# Nanobody changes against a bacterial HEPN domain-containing protein

Target sequence: MDNKVEYWFSIADYDFETAKAMLETKRYLYVGFMCHQTIEKALKAIIARDCADGELPPKTHDLTKLSIRAKLIDIMSDEQQDFIEELNPLNIEARYPEYKERIAQTLDSEVGQTLIKRTEGLLCWIKEQL

Starting nanobody: QVQLQESGGGLVQAGGSLRLSCAASERDPLVTGMGWFRQGPGKEREFAAAIRLIRGSTYYADSVKGRFTISRDNDKNTVYLQMNSLKPDDTAVYYCAAADLAYLGYYSQTEKYDYWGQGTQVTVSS

Predicted structure:
Amino acid sequence: MDNKVEYWFSIADYDFETAKAMLETKRYLYVGFMCHQTIEKALKAIIARDCADGELPPKTHDLTKLSIRAKLIDIMSDEQQDFIEELNPLNIEARYPEYKERIAQTLDSEVGQTLIKRTEGLLCWIKEQL
Amino acid sequence: QVQLQESGGGLVQAGGSLRLSCAASERDPLVTGMGWFRQGPGKEREFAAAIRLIRGSTYYADSVKGRFTISRDNDKNTVYLQMNSLKPDDTAVYYCAAADLAYLGYYSQTEKYDYWGQGTQVTVSS
């Protein structure tokens, strides 16, 4: 495994463990954020495999654009693509405060548990495309 | 804040067709799903159809599958419900609804929708 690829997957795994910690402490807004970050970094790991030495994956946080650049969008199921679109808004660092409040009102323990489960499934699937 | 305006309701004979429109007052990046619910006389509001605004994935209640088609025009911030082969049992007030972060839960649950139109009456005569 390329060291660049291993690096990106290692920080994706770290973010996934952080998402689970946020669920345990009932920080549901940050469950959503860390699930987004997990998949972003996993997609960047796939992109990094094909990058030349010194070339970096795109800086974008848009998971759909990253999935296209990773050449995975056309082999993702409809459920996987729908989940990508559900995750995109959860990048709360890119959101105005009023959107954070609306996101927080949507997220609870049940949604957070579902996010964790679906994120794990997609992360594992992305790793299989290596 | 997003406001929803339904149009296209009316009286139609059984077997006929009708197309409902729902225009959103503005594009809101957090609003990612829209749907239609209906409430017949003496009945509770029930799910009819929903659509994801970005990918266009659609969902239907069993009672309308094959007869109703939901679609969207994102440039106009509008969704449509094409209703074919209408039956007297389809008589209802039809409500347009929209959701922040669409369908993180189930798309058929009214409590998952944050914005509602005023409704448009559809009456199907025998």
């Amino acid at each position: 495994m390329d060291n660049k690829v291993e690096y990106w997957f290692s920080i994706a795994d770290y973010d996934f463990e952080t998402a689970k910690a946020m669920l345990e402490t009932k920080r549901y807004l940050y469950v959503g954020f860390m699930c987004h970050q997990t998949i972003e970094k996993a997609l960047k790991a796939i992109i990094a495999r094909d990058c030349a030495d010194g070339e970096l994956p795109p800086k974008t946080h848009d998971l759909t654009k990253l999935s296209i650049r990773a050449k995975l969008i056309d082999i993702m199921s409809d459920e996987q693509q729908d989940f990508i679109e559900e995750l995109n808004p959860l990048n709360i660092e890119a959101r105005y405060p009023e959107y954070k409040e609306r996101i927080a009102q949507t997220l609870d323990s049940e949604v957070g548990q579902t996010l964790i489960k679906r994120t794990e499934g997609l992360l594992c699937w992305i790793k299989e495309q290596l | 804040q997003v406001q929803l305006q339904e149009s296209g309701g009316g009286l139609v004979q059984a077997g006929g067709s009708l197309r409902l429109s729902c225009a959103a007052s503005e594009r809101d990046p957090l609003v990612t799903g829209m749907g239609w619910f209906r409430q017949g006389p003496g009945k509770e509001r029930e799910f009819a159809a929903a659509i994801r605004l970005i990918r266009g994935s659609t969902y239907y209640a069993d009672s309308v599958k094959g007869r109703f088609t939901i679609s969207r025009d994102n440039d106009k911030n509008t969704v449509y419900l094409q209703m074919n082969s209408l039956k007297p049992d389809d008589t209802a007030v039809y409500y347009c609804a929209a959701a922040d972060l669409a369908y993180l839960g189930y798309y058929s649950q009214t409590e998952k929708y944050d914005y509602w139109g005023q409704g448009t009456q559809v009456t199907v005569s025998s």

The site on this HEPN domain-containing protein is mostly helical. The nanobody's CDR2 faces an acidic stretch made of target D78, D82 and E86, together with Q81 and E85. CDR1 lies against target Y99, R102 and I103, while CDR3 reaches from target P89 and R102 across to V111.

Nothing here was measured: all structures and binding effects are computational predictions. Residues are numbered sequentially along each chain, without an antibody numbering scheme. Each variant is built on and compared with the template, the best design up to that point.

## CDR3 beside target E86

The first variant carries Y103F, and the predicted effect is strongly positive. Binder Y103 only grazes target E86, and F103, which lacks the hydroxyl, has no stable contact. Elsewhere, binder Y106 gains a hydrogen bond to target T114, and binder R52 comes near the like-charged target R118. The loop may settle differently, but the contacts at position 103 do not explain the gain. This variant becomes the template.

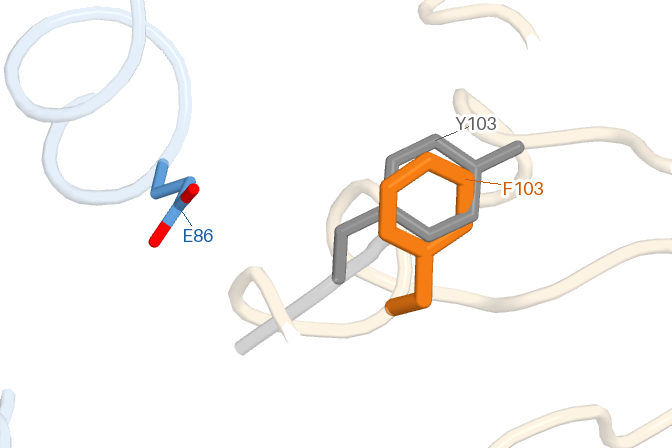
Y103F beside target E86, with the old side chain in gray, the new one in orange and target residues in blue. Here and below, any dashes link polar atoms that lie close in one sampled model; the text follows the consensus of the predictions, so the two can differ.

## The surface from target P89 to T106

With L30H and I54W together, the nanobody is expected to be a much weaker binder. In the template, binder L30 rests against target Y99, R102 and I103, and binder I54 against target E85. The variant cannot be placed reliably on the target, so its contacts are unknown. Either the more polar histidine or the bulky tryptophan could be responsible, and neither is kept.

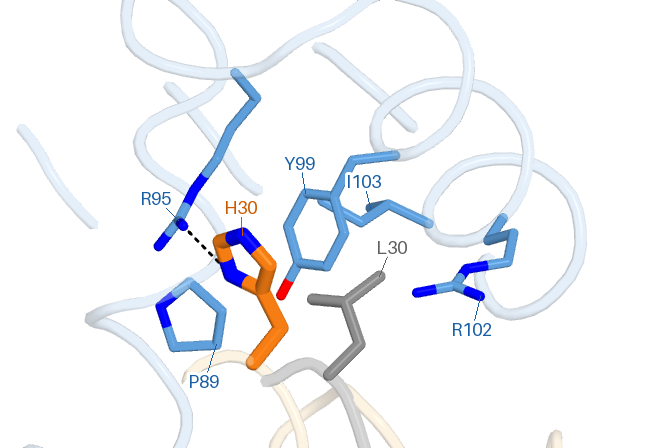
L30H with target P89, R95, Y99, R102 and I103.

D28N has a large negative predicted effect. Binder D28 forms a salt bridge with target R102, whereas N28 makes only marginal contact with that arginine and target Y99. Asparagine is close to aspartate in size and shape, which points to the charge as the important feature. D28 stays.

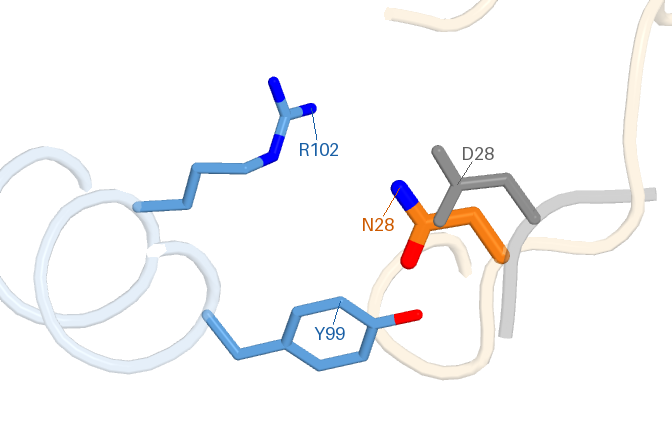
D28N with target Y99 and R102.

Combining L30I with L101Q is expected to give a much weaker binder. Binder I30 still meets target Y99 and R102 but loses I103. Binder L101 covers target P89, L90, I103 and T106, of which Q101 retains P89 and I103. Different branching at 30 and a polar amide on a largely nonpolar patch are both plausible costs, and this variant cannot separate them. Both changes are dropped.

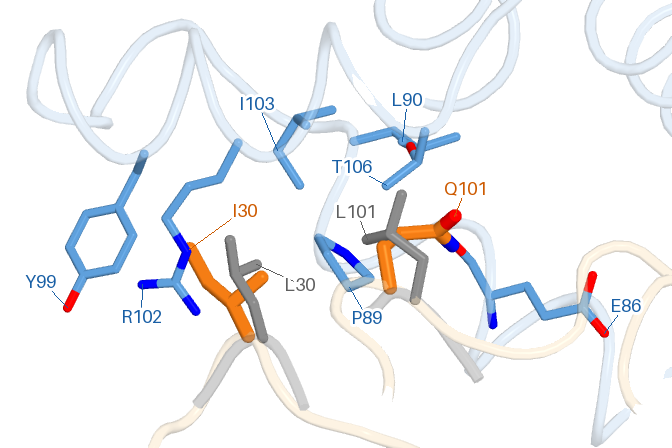
L101Q and L30I with target E86, P89, L90, Y99, R102, I103 and T106.

For T32H, the predicted effect is roughly neutral. Binder T32 just brushes target E85, while the larger H32 lies against target P89. At the same time, binder L101 loses its contact with target L90, so the gain and the loss may cancel. The template keeps T32.

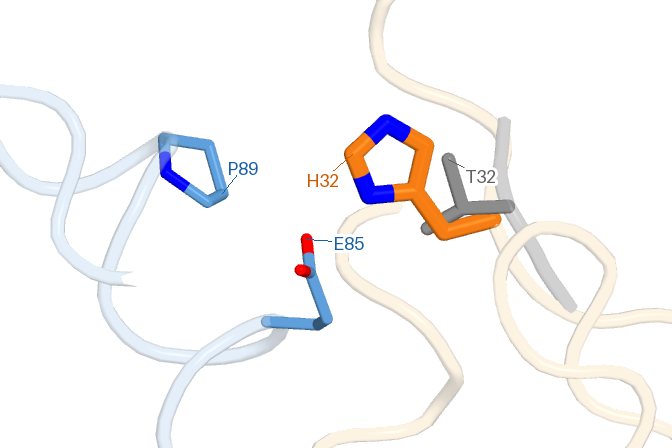
T32H with target E85 and P89.

The variant with L101V and Y106F is expected to be a stronger binder. The shorter binder V101 keeps target P89 and adds E86, giving up L90, I103 and T106. Binder F106 stays against target E110 and V111, and trades tyrosine's hydrogen bond to target T114 for packing against the same residue. Binder R52 stops packing against target E86. A fully nonpolar ring may suit the patch at target V111 and T114, although neither change can be credited alone. Both enter the template, alongside F103.

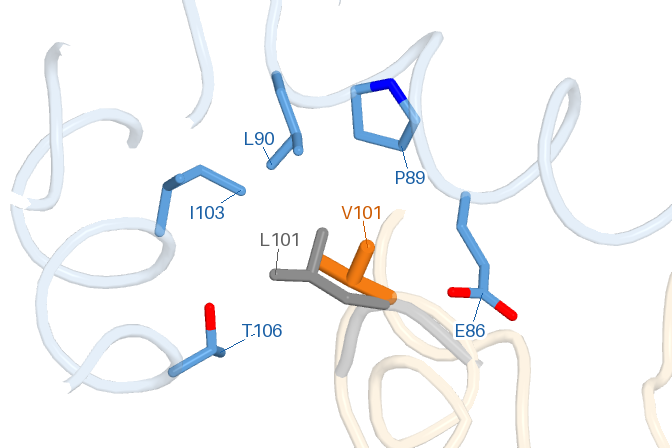
L101V with target E86, P89, L90, I103 and T106.

Pairing V101T with the reversal F106Y has a negative predicted effect. Binder T101 holds on to target P89 but loses E86, against which binder R52 packs again. Binder Y106 recovers its hydrogen bond to target T114, yet its packing narrows to target V111. Each change adds a hydroxyl, suggesting that at least one of these positions prefers a nonpolar group. V101 and F106 remain.

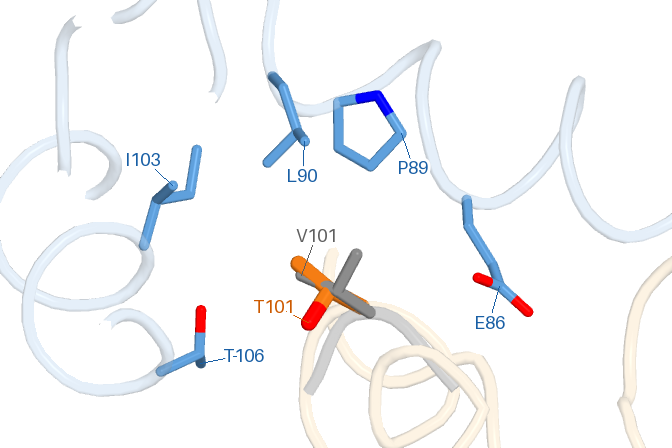
V101T with target E86, P89, L90, I103 and T106.

## The acidic helix and neighbouring CDR3 contacts

R55N is expected to make the nanobody a much weaker binder. Binder R55 forms salt bridges with target D78 and D82, hydrogen bonds to target Q81 and the D78 backbone, and lies along target Q81, D82 and E85. N55 offers only a hydrogen bond to target D82, and several CDR3 contacts rearrange. A short, neutral amide probably lacks both the reach and the charge for this acidic surface, so R55 is retained.

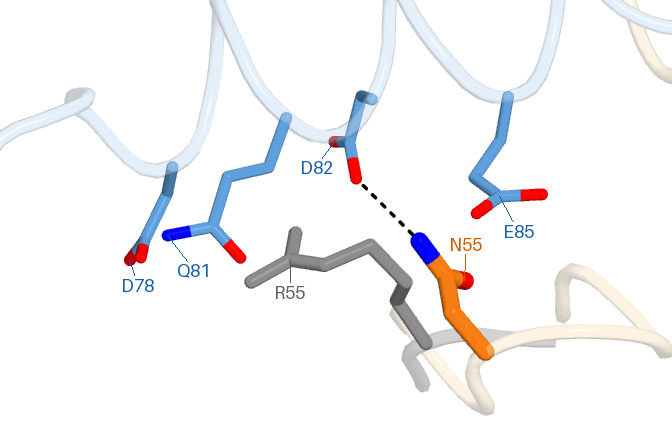
R55N with target D78, Q81, D82 and E85.

Together, L104V and T110A leave predicted binding about unchanged. Binder L104 sits against target T106 and V111, whereas V104 meets target E86 through packing and a backbone hydrogen bond. Binder position 110 has no lasting contact with either side chain. Binder V101 picks up target T106, and binder F103 picks up target E86 and V111, but binder R52 loses its salt bridges to target D82 and E86 while moving clear of target R118. The interface seems to exchange one set of contacts for a comparable one. Neither change is adopted.

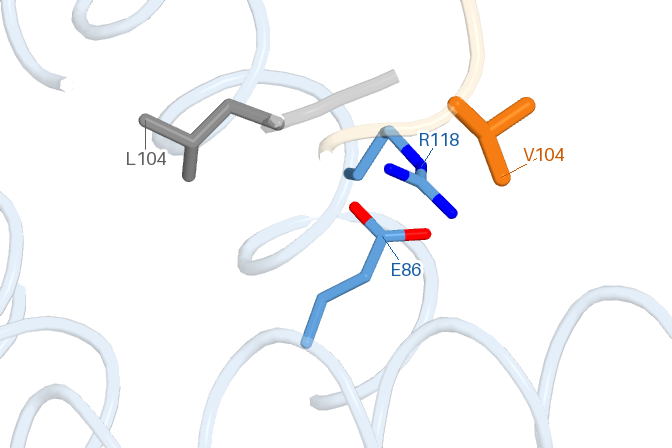
L104V with target E86 and R118, the old binder superimposed on the new pose.

The predicted effect of D100N is about neutral. The salt bridge from binder D100 to target R102 becomes a hydrogen bond, and N100 adds contact with target T106. Charge therefore appears more dispensable here than at binder position 28, although both face the same arginine. The template keeps D100.

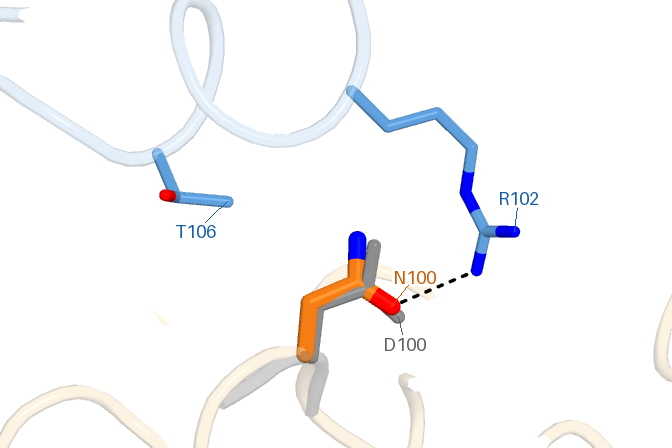
D100N with target R102 and T106.

With S57V, the predicted effect is negative. Binder S57 hydrogen bonds to target D82, which V57 hardly reaches. Valine's side chain cannot donate a hydrogen bond to the carboxylate, the likely reason for the loss. S57 stays.

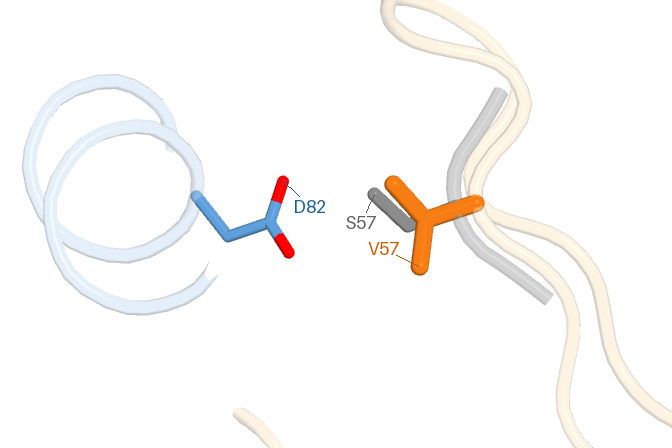
S57V with target D82.

## The patch at target V111 and the CDR1 and CDR2 contacts

A variant carrying Y59F and F106I is expected to be a much weaker binder. Binder Y59 has only a faint contact with target D82 in this template, and F59 has no persistent one. Binder I106 loses the ring's hold on target E110, V111 and T114, while binder V101 and L104 lose target E86 and T106, respectively. The contacts point more toward position 106, but Y59F may contribute. Both changes are discarded.

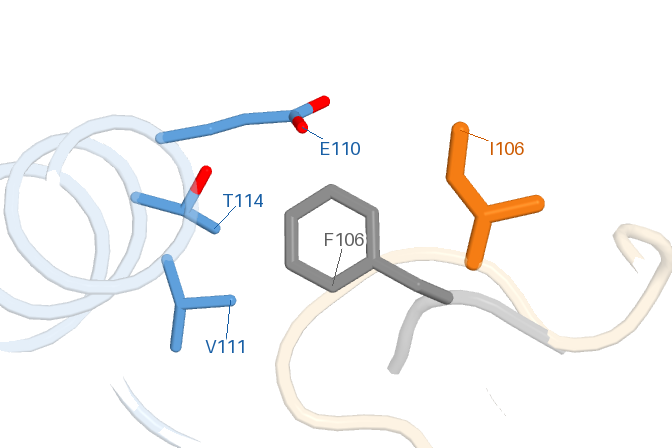
F106I with target E110, V111 and T114.

D100Q combined with F106K has a negative predicted effect. Binder Q100 replaces the salt bridge to target R102 with a hydrogen bond and packing. Binder K106 only skims target D108, E110 and V111, forming no salt bridge despite the nearby acids. Among other shifts, binder K112 loses its salt bridge to target E110. Since a neutral amide is tolerated in D100N, losing the ring is the likelier cause. The template is unchanged.

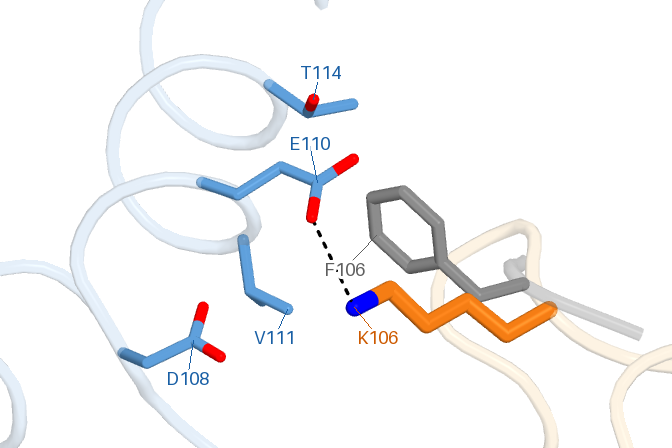
F106K with target D108, E110, V111 and T114.

For L30W with I54K, the predicted effect is strongly negative. Binder W30 touches target R95 and Y99, leaving the R102 and I103 contacts that leucine makes. Binder K54 lies against target E85 as isoleucine does, with no salt bridge. CDR3 also loses contacts with target E86, T106 and E110. Tryptophan may be too large for the leucine's place, though the lysine cannot be ruled out. Neither is carried forward.

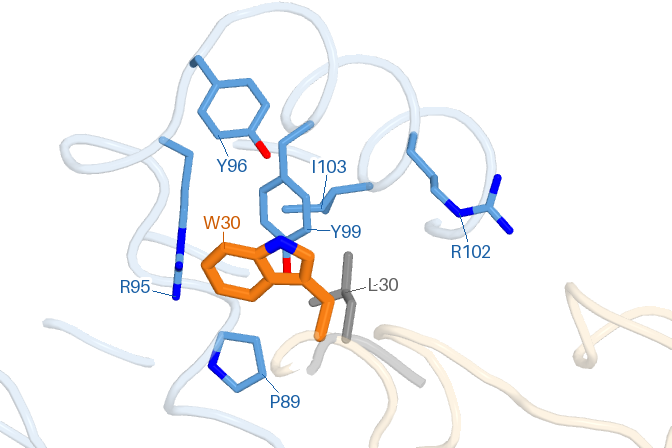
L30W with target P89, R95, Y96, Y99, R102 and I103.

R55V and F106N together are expected to yield a much weaker binder. Of the arginine's network, binder V55 preserves only the packing against target E85. Binder N106 makes no stable contact, and the salt bridge from binder K112 to target E110 disappears. Both changes remove extensive contacts, so both probably contribute, and neither is kept.

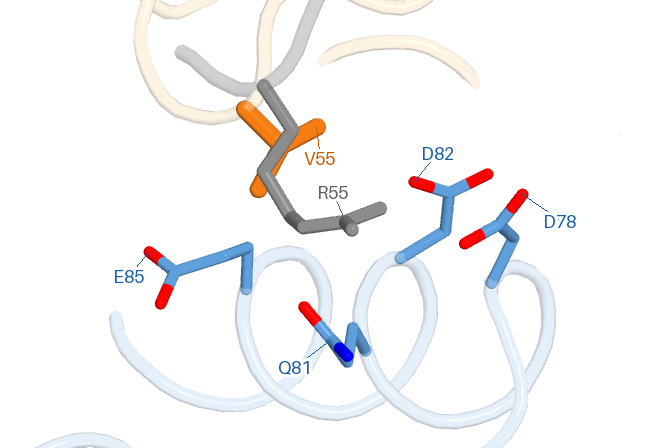
R55V with target D78, Q81, D82 and E85.

## The whole interface

The best design carries Y103F, L101V and Y106F. It is expected to be a much stronger binder than the starting nanobody, and its interface is modelled with confidence.

Final nanobody: QVQLQESGGGLVQAGGSLRLSCAASERDPLVTGMGWFRQGPGKEREFAAAIRLIRGSTYYADSVKGRFTISRDNDKNTVYLQMNSLKPDDTAVYYCAAADVAFLGFYSQTEKYDYWGQGTQVTVSS

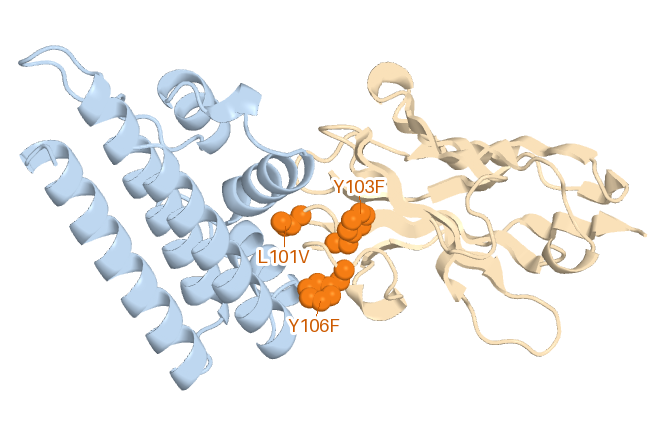
The final complex, with the target in pale blue, the binder in pale orange and the side chains that differ from the start as orange spheres.

The predictions favor complementary charges at specific positions: arginine at binder 55 for target D78 and D82, and aspartate at binder 28 for target R102. A small hydrogen bond donor at binder 57 supports the contact with target D82. Other salt bridges seem more negotiable, since those of binder D100 and R52 can be traded for other contacts at little predicted cost.

Around these charges, the predictions favor nonpolar side chains of particular shapes: leucine at binder 30 against target Y99, R102 and I103, valine at binder 101 against target E86 and P89, and phenylalanine at binder 106 across target E110, V111 and T114. These preferences rest on paired changes, whereas phenylalanine over tyrosine at binder 103 is favored on its own, despite having no steady contact in the final design. The changes to avoid in the binder are neutralizing 28 or 55, replacing the serine at 57 with a nonpolar group and, less certainly, reshaping 30, making 101 polar or removing the aromatic ring at 106.